# Tuning a nanobody against ClpS, one mutant at a time

The surface this nanobody covers on ClpS is built from two helical stretches and their neighbouring loops. The helices present tyrosines, small nonpolar residues and an arginine, while the loops mix hydrophobic side chains with polar and charged ones. ClpS, here from Actinomycetota, is an adapter protein for the ATP-dependent Clp protease.

Target sequence: MRKVPMLEEQVETIPAASEFASQIWATVVWNDPINLMDYVQAVFQRHFGFSQARAHELMLQVHLTGRALVSKGPKERMEADVLAMHGYGLRSTLEPVTEVGE

Starting nanobody: QVQLVESGGGSVQAGGSLRLSCVASGDTLSNYAVGWFRQAPGKEREGVAALSWSYGLTYYADSVKGRFTVSLDNAKNTVYLQMNSLKPEDTALYYCAARRPGDPASDPGGGAAYWGQGTQVTVSA

This is the structural model for those sequences.
């Protein structure tokens, strides 16, 4: 691939992403009977790099309340986290973060 | 659809060893997350060991660390639980379970889970 002297590639046609940047998404992990509590904790430590204490806390939320939000951020990053959780054998979904009303 | 059949249970004296097998049919277990569980009479089912083949993660309950080893033989489509230094407290019905990876298009919440019927392990003092 060679550089063209009269033209540099510029990505100028991409629309502004301000609307997309305003929406925060969450990766949710759900309880299910197949997954060991300590295994779930180990996945959280390995994938998200959480401390032992934080991963344990999130695992307890999954076990005791049925679900936990384990990550928040842009949709594309949360989609990747959901795919990773599925690869570890966990039940996981993506959802928007909403503060008011519905 | 995956069918799981456990075998290798039996009676053994404390300090002995057993190897449980979980043979899968209907699909290959590569990429599955696989676990061993046990349930003693009158007690809740508890997790014993887990293996995520794709990510190389193995995990053991504290009560069995150093004594039990989980492994997968892809050629035989079989998950093993090697149990050494058995104690009377290990007496239980042992189950294997497996969850295939989710496909976001068809399995948005995660892949399906499958259970075996269990094999009895009895450890006498």
């Amino acid at each position: 691939m060679r550089k063209v002297p009269m033209l540099e590639e510029q990505v100028e046609t991409i629309p502004a992403a301000s609307e997309f940047a305003s929406q925060i998404w969450a990766t949710v992990v759900w309880n299910d009977p197949i997954n060991l509590m300590d295994y779930v904790q180990a996945v959280f430590q390995r994938h998200f790099g959480f401390s032992q204490a934080r991963a344990h806390e999130l695992m307890l939320q999954v076990h005791l309340t049925g679900r936990a939000l384990v990550s928040k951020g842009p949709k594309e990053r949360m989609e990747a986290d959901v795919l990773a959780m599925h690869g570890y054998g966990l039940r996981s979904t993506l959802e928007p973060v909403t503060e008011v009303g519905e | 659809q995956v069918q799981l059949v456990e075998s290798g249970g039996g009676s053994v004296q404390a300090g002995g060893s057993l190897r449980l097998s979980c043979v899968a049919s209907g699909d290959t277990l590569s990429n599955y997350a696989v676990g061993w569980f046990r349930q003693a009479p009158g007690k809740e089912r508890e997790g014993v060991a887990a293996l995520s083949w794709s990510y190389g993660l193995t995990y053991y309950a504290d009560s069995v660390k150093g004594r039990f080893t989980v492994s997968l033989d892809n050629a035989k489509n079989t998950v093993y639980l090697q149990m050494n230094s058995l104690k009377p407290e290990d007496t239980a019905l042992y189950y294997c379970a497996a969850r295939r990876p989710g496909d976001p298009a068809s399995d948005p919440g995660g892949g399906a889970a499958y259970w075996g019927q269990g094999t009895q392990v009895t450890v006498s003092a």

All structures and effects here come from computer prediction, with nothing measured at the bench. Numbering runs sequentially along each chain rather than following an antibody scheme. Every mutation is in the binder, and each mutant is compared with its parent, the best design so far.

## 1. Positions 52 and 99

Ser52 to Leu with Arg99 to Trp gives lower predicted affinity than the parent. In CDR3, Arg99 forms a salt bridge with target Asp32 and hydrogen bonds to the Gly89 backbone, while Ser52 in CDR2 only grazes ClpS. The mutant cannot be placed reliably. Losing the charge pair is a plausible cause, though the bulkier leucine may contribute.

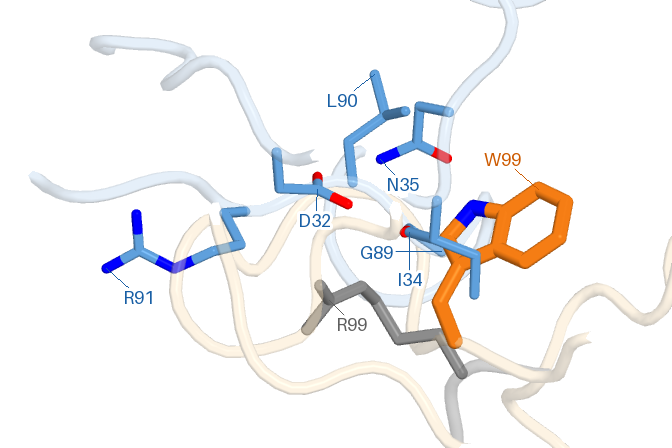
Arg99 to Trp, overlaid on the parent's pose near Asp32, Gly89 and Arg91, with the old side chain gray, the new one orange and target residues blue. The close-ups each come from a single predicted structure, whose polar contacts are dashed; only those that persist from model to model count as bonds in the text.

## 2. Positions 102 and 107

Gly102 to Asp with Asp107 to Glu presumably makes the binder inferior to its parent. Both CDR3 residues start out just brushing target His86, and the mutant has no dependable pose. Such faint contacts do not explain the loss.

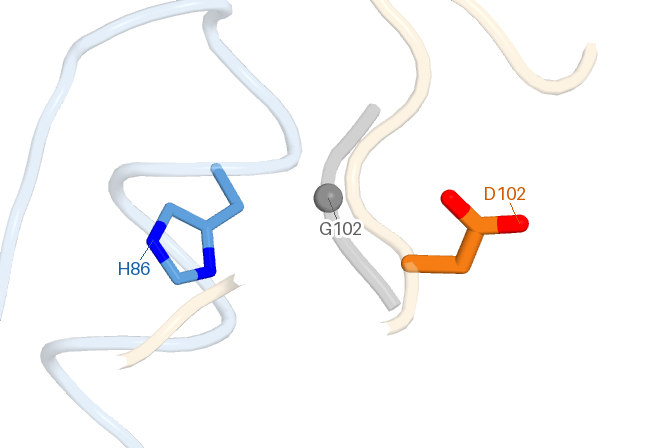
Gly102 to Asp beside target His86.

## 3. Positions 97 and 98

Were the binder to take on Ala97 to Leu and Ala98 to Gly, modelled binding would improve. At the base of CDR3, leucine rests against target Ile34 as alanine did, perhaps covering it more fully. Glycine gives up a marginal touch on Ile34. Elsewhere, binder Ser52 meets target Tyr88, and the Pro108 backbone hydrogen bonds to target His86. The pair carries forward.

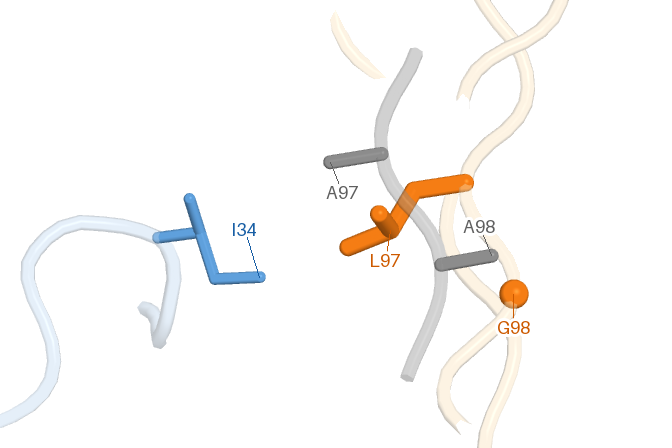
Ala97 to Leu and Ala98 to Gly beside target Ile34.

## 4. Positions 99 and 107

The predicted consequence of Arg99 to Lys with Asp107 to Tyr is weakened binding. Lysine keeps the bonds to target Asp32 and Gly89, adding a hydrogen bond to Asn35 and contact with Ile34. Tyr107 reaches target Trp30. However, binder Phe37 leaves target Leu36, and Pro108 loses its bond to His86. The contacts shift both ways and offer no clear explanation.

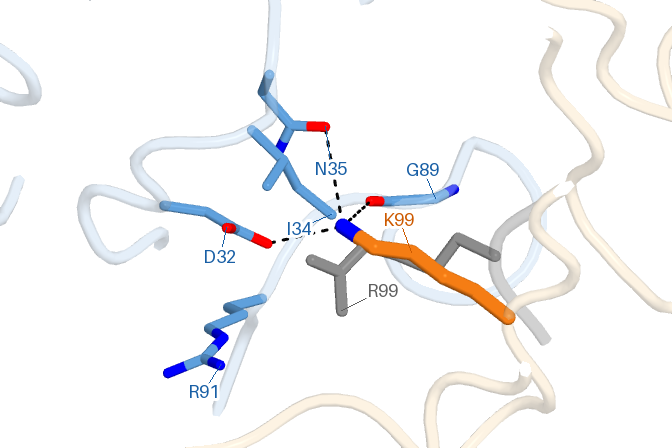
Arg99 to Lys among target Asp32, Ile34, Asn35, Gly89 and Arg91.

## 5. Positions 33 and 55

For Ala33 to Ile with Tyr55 to Val, we'd expect much weaker binding. In CDR2, Tyr55 lies against target Ala84, Gly87 and Tyr88, with its backbone bonded to Arg46. Ala33 in CDR1 skims the same area. No convincing complex emerges, possibly because valine is too short or isoleucine crowds the surface.

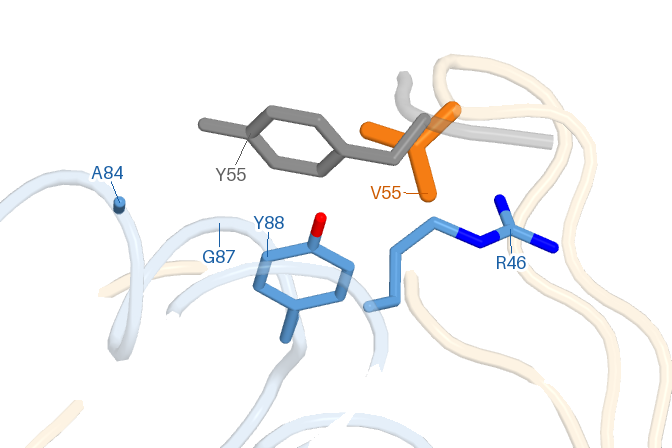
Tyr55 to Val near target Arg46, Ala84, Gly87 and Tyr88.

## 6. Position 106

Ser106 to Pro is a large predicted setback. This CDR3 serine makes no consistent target contact, yet replacing it leaves the pose uncertain. Proline restricts the backbone and removes an amide hydrogen, so it may disturb the loop's shape.

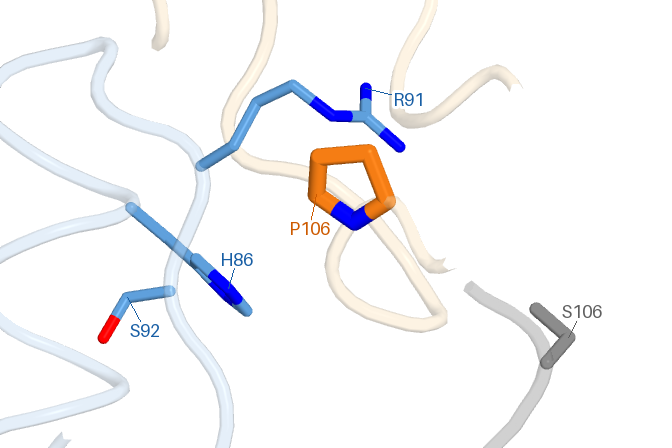
Ser106 to Pro, overlaid on the parent's pose near target His86, Arg91 and Ser92.

## 7. Positions 55 and 57

Tyr55 to Met with Leu57 to Phe has much higher predicted affinity. Methionine keeps the tyrosine's contacts. Phenylalanine lies against target Tyr39, Ala42, Arg46 and Tyr88, as leucine did, but drops Val43. Nearby, the binder's Gly56 backbone gains a bond to Arg46, and Tyr59 reaches Ala42.

A flexible chain and a flat ring may seat CDR2 better on this tyrosine-rich patch, though their contributions cannot be separated. This mutant becomes the parent.

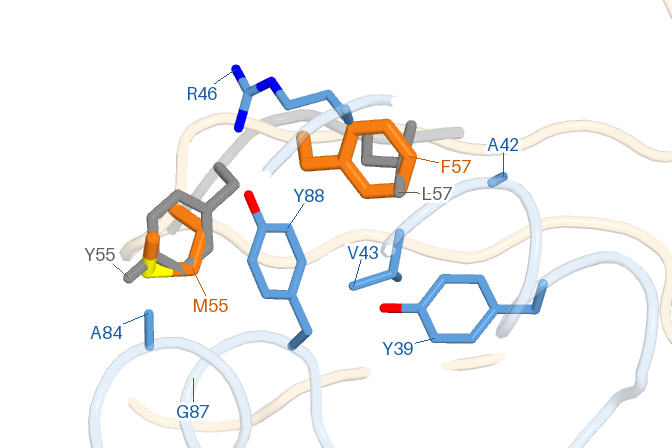
Leu57 to Phe and Tyr55 to Met against target Tyr39, Ala42, Arg46, Ala84 and Tyr88.

## 8. Positions 57 and 108

Phe57 to Asp with Pro108 to Tyr presumably leaves binding far below the parent's. The model finds no trustworthy pose. Aspartate puts a charge where a ring lay against two target tyrosines, which is probably costly. Replacing Pro108, whose backbone bonds to target His86, could also reshape CDR3.

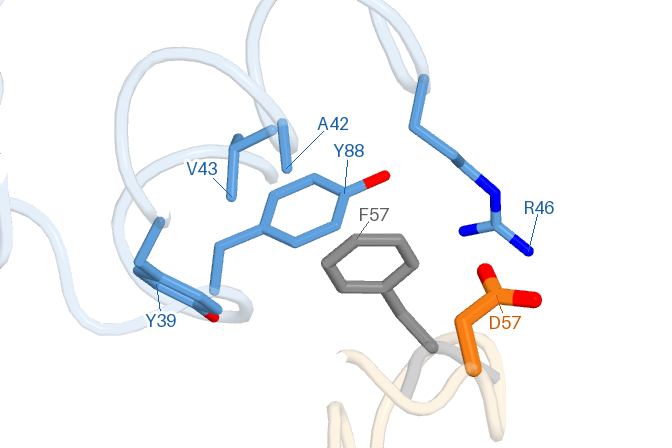
Phe57 to Asp, overlaid on the parent's pose near target Tyr39, Ala42, Arg46 and Tyr88.

## 9. Positions 54 and 109

With Ser54 to Thr and Gly109 to Trp, predicted binding would stay about the same. Threonine, like serine, only skims target Gly87. In CDR3, tryptophan keeps glycine's backbone bonds to target His86 and Ser92, and adds contact with Trp30, Arg91 and Thr93. The extra contact brings no evident benefit, and the parent stays.

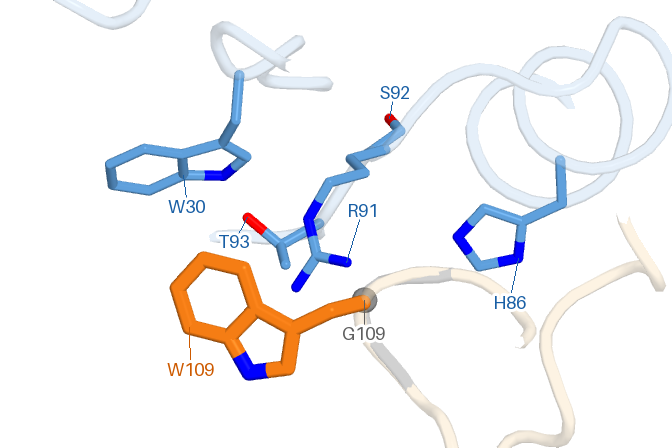
Gly109 to Trp near target Trp30, His86, Arg91, Ser92 and Thr93.

## 10. Positions 55 and 110

Met55 to Ile with Gly110 to Gln greatly weakens modelled binding. Isoleucine still touches target Ala84, Gly87 and Tyr88, but the backbone bond to Arg46 disappears. Gln110 meets target Arg91, while neighbouring Gly109 loses its bonds to His86 and Ser92. Branching near the backbone at 55 or the loss of glycine's flexibility at 110 could be responsible.

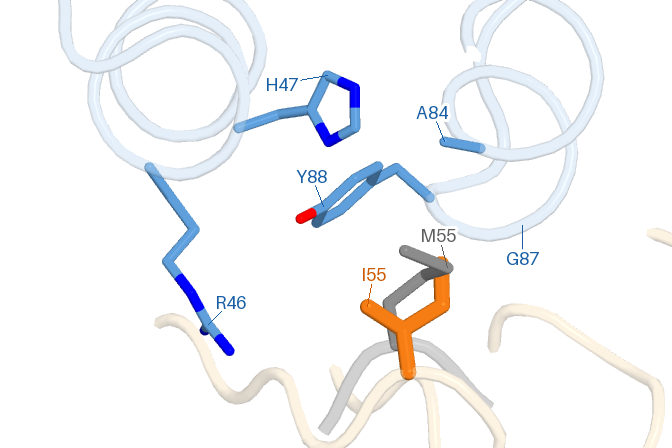
Met55 to Ile near target Arg46, Ala84, Gly87 and Tyr88.

## 11. Positions 33 and 59

We'd expect Ala33 to Asn with Tyr59 to Val to bind far more weakly. In the parent, Ala33 touches target Tyr88, and Tyr59 in CDR2 spans Asp38, Tyr39 and Ala42. The mutant's placement is unresolved. Valine probably cannot cover that stretch of helix, and polar asparagine may suit the Tyr88 contact poorly.

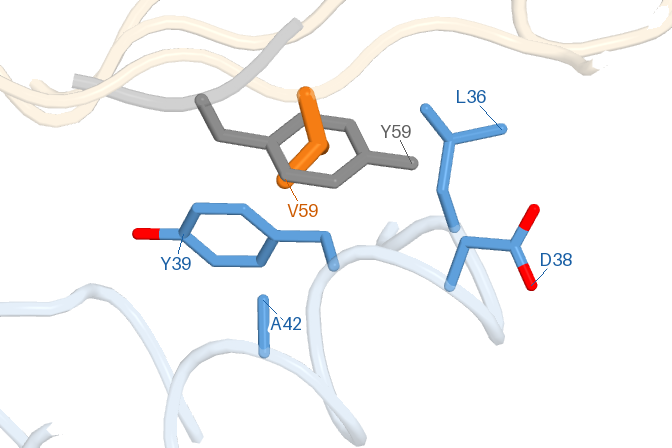
Tyr59 to Val beside target Asp38, Tyr39 and Ala42.

## 12. Positions 52 and 55

Ser52 to Asp with Met55 to Val comes out far worse in prediction, with no reliable pose. The parent's Ser52 hydrogen bonds to the target's Gly87 backbone, where a carboxylate might meet an unfriendly carbonyl oxygen. Valine again shortens the side chain at 55, and either change could unsettle CDR2.

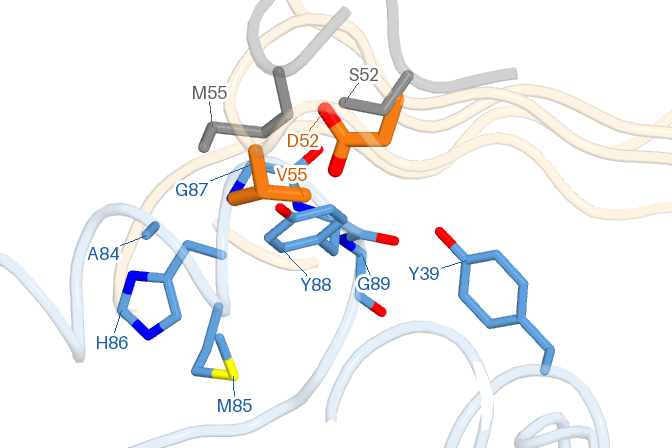
Met55 to Val and Ser52 to Asp, overlaid on the parent's pose near target Tyr39, Ala84, Gly87 and Tyr88.

## 13. Positions 52 and 113

Computed affinity for Ser52 to Gly with Ala113 to Asn is much lower. Without serine's hydroxyl, the bond to target Gly87 vanishes. Asn113 in CDR3 gains a hydrogen bond to target Asp32 and contact with Ile34, but binder Ala33 leaves Tyr88, and Gly109 loses its bonds to His86 and Ser92. The losses apparently outweigh the gains.

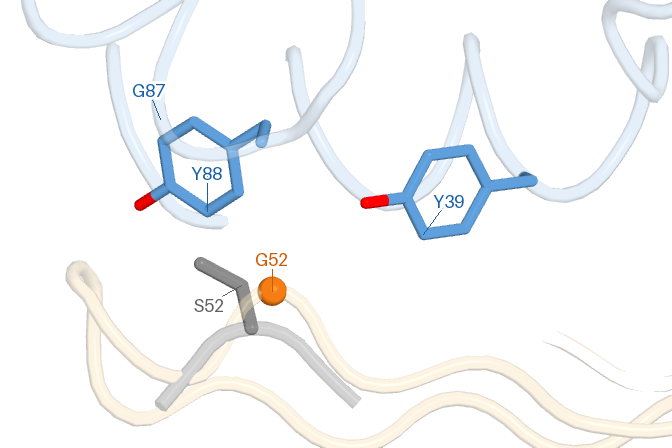
Ser52 to Gly near target Tyr39, Gly87 and Tyr88.

## 14. Position 50

Ala50 to Arg presumably makes the binder superior to its parent. This CDR2 residue keeps its contact with target Tyr39 and now hydrogen bonds to Asn35. Arginine's length and polar tip seem to let it do both. The gain belongs to this one mutation, which carries forward.

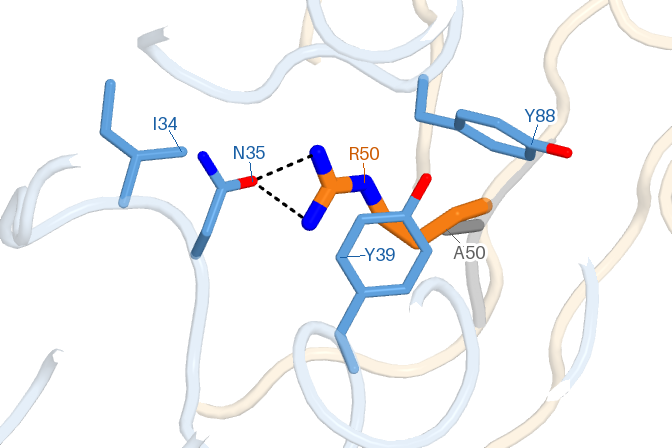
Ala50 to Arg near target Ile34, Asn35, Tyr39 and Tyr88.

## 15. Positions 57 and 98

Were Phe57 to return to Leu and Gly98 to Ala, predicted binding would drop. Leucine retains target Arg46 and Tyr88 but loses Tyr39 and Ala42. Neither residue at 98 holds a steady target contact. That points to the ring at 57, although an indirect effect on CDR3 remains possible.

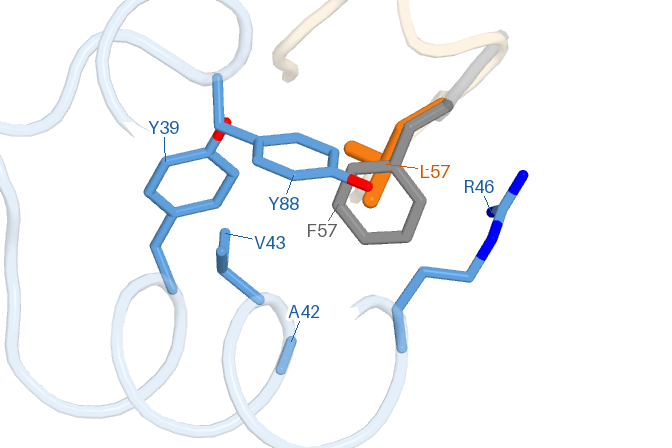
Phe57 to Leu near target Tyr39, Ala42, Arg46 and Tyr88.

## 16. Positions 50 and 101

The expected consequence of Arg50 to Gln with Pro101 to Thr is weaker binding. Glutamine stays against target Tyr39 but lacks the bond to Asn35. Thr101 in CDR3 keeps proline's contact with target His86 and adds Gly87. The result fits a useful role for the Asn35 bond, though losing proline may matter too.

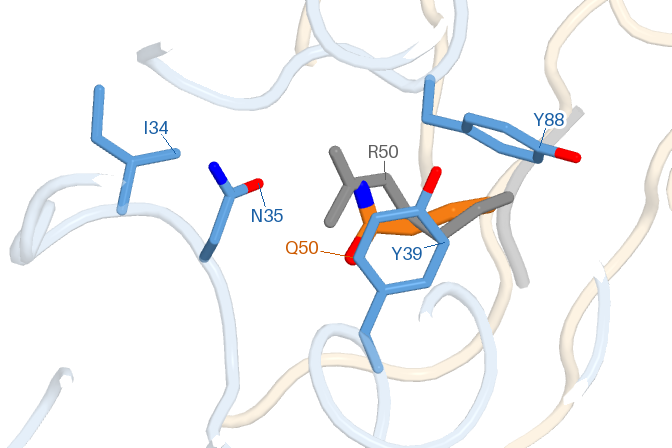
Arg50 to Gln near target Asn35 and Tyr39.

## What ClpS wants from a binder

The best design is mutant 14, predicted to bind far better than the start. It carries Ala50 to Arg, Tyr55 to Met, Leu57 to Phe, Ala97 to Leu and Ala98 to Gly.

Final nanobody: QVQLVESGGGSVQAGGSLRLSCVASGDTLSNYAVGWFRQAPGKEREGVARLSWSMGFTYYADSVKGRFTVSLDNAKNTVYLQMNSLKPEDTALYYCLGRRPGDPASDPGGGAAYWGQGTQVTVSA

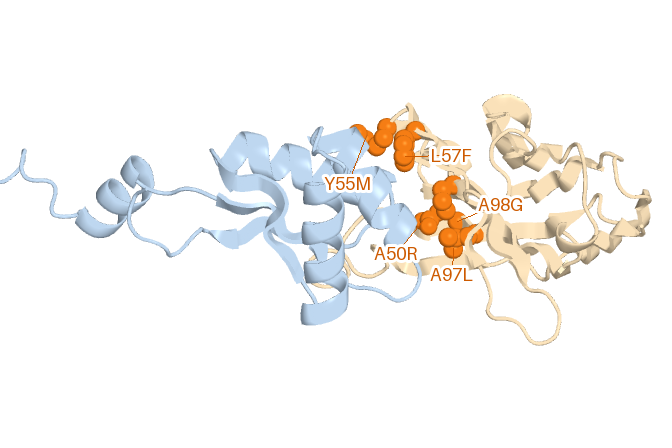
The final complex, with ClpS pale blue, the nanobody pale orange and side chains that differ from the start as orange spheres.

The predictions favor an interface carried mostly by CDR2. That means aromatic rings at 57 and 59 over the target's Tyr39 helix, and flexible methionine at 55 against Ala84, Gly87 and Tyr88, with the backbone at 55 and 56 bonded to Arg46. They also favor a small hydroxyl at 52 for target Gly87 and a long hydrogen-bond donor at 50 for Asn35. In CDR3, they favor Arg99 opposite target Asp32, Pro101 against His86, and the Leu97 and Gly98 pair at the base.

They argue against proline at 106 and, less certainly because those mutations came in pairs, against valine or isoleucine at 55, acids at 52 or 57, a short side chain at 59 and anything larger than alanine at 33.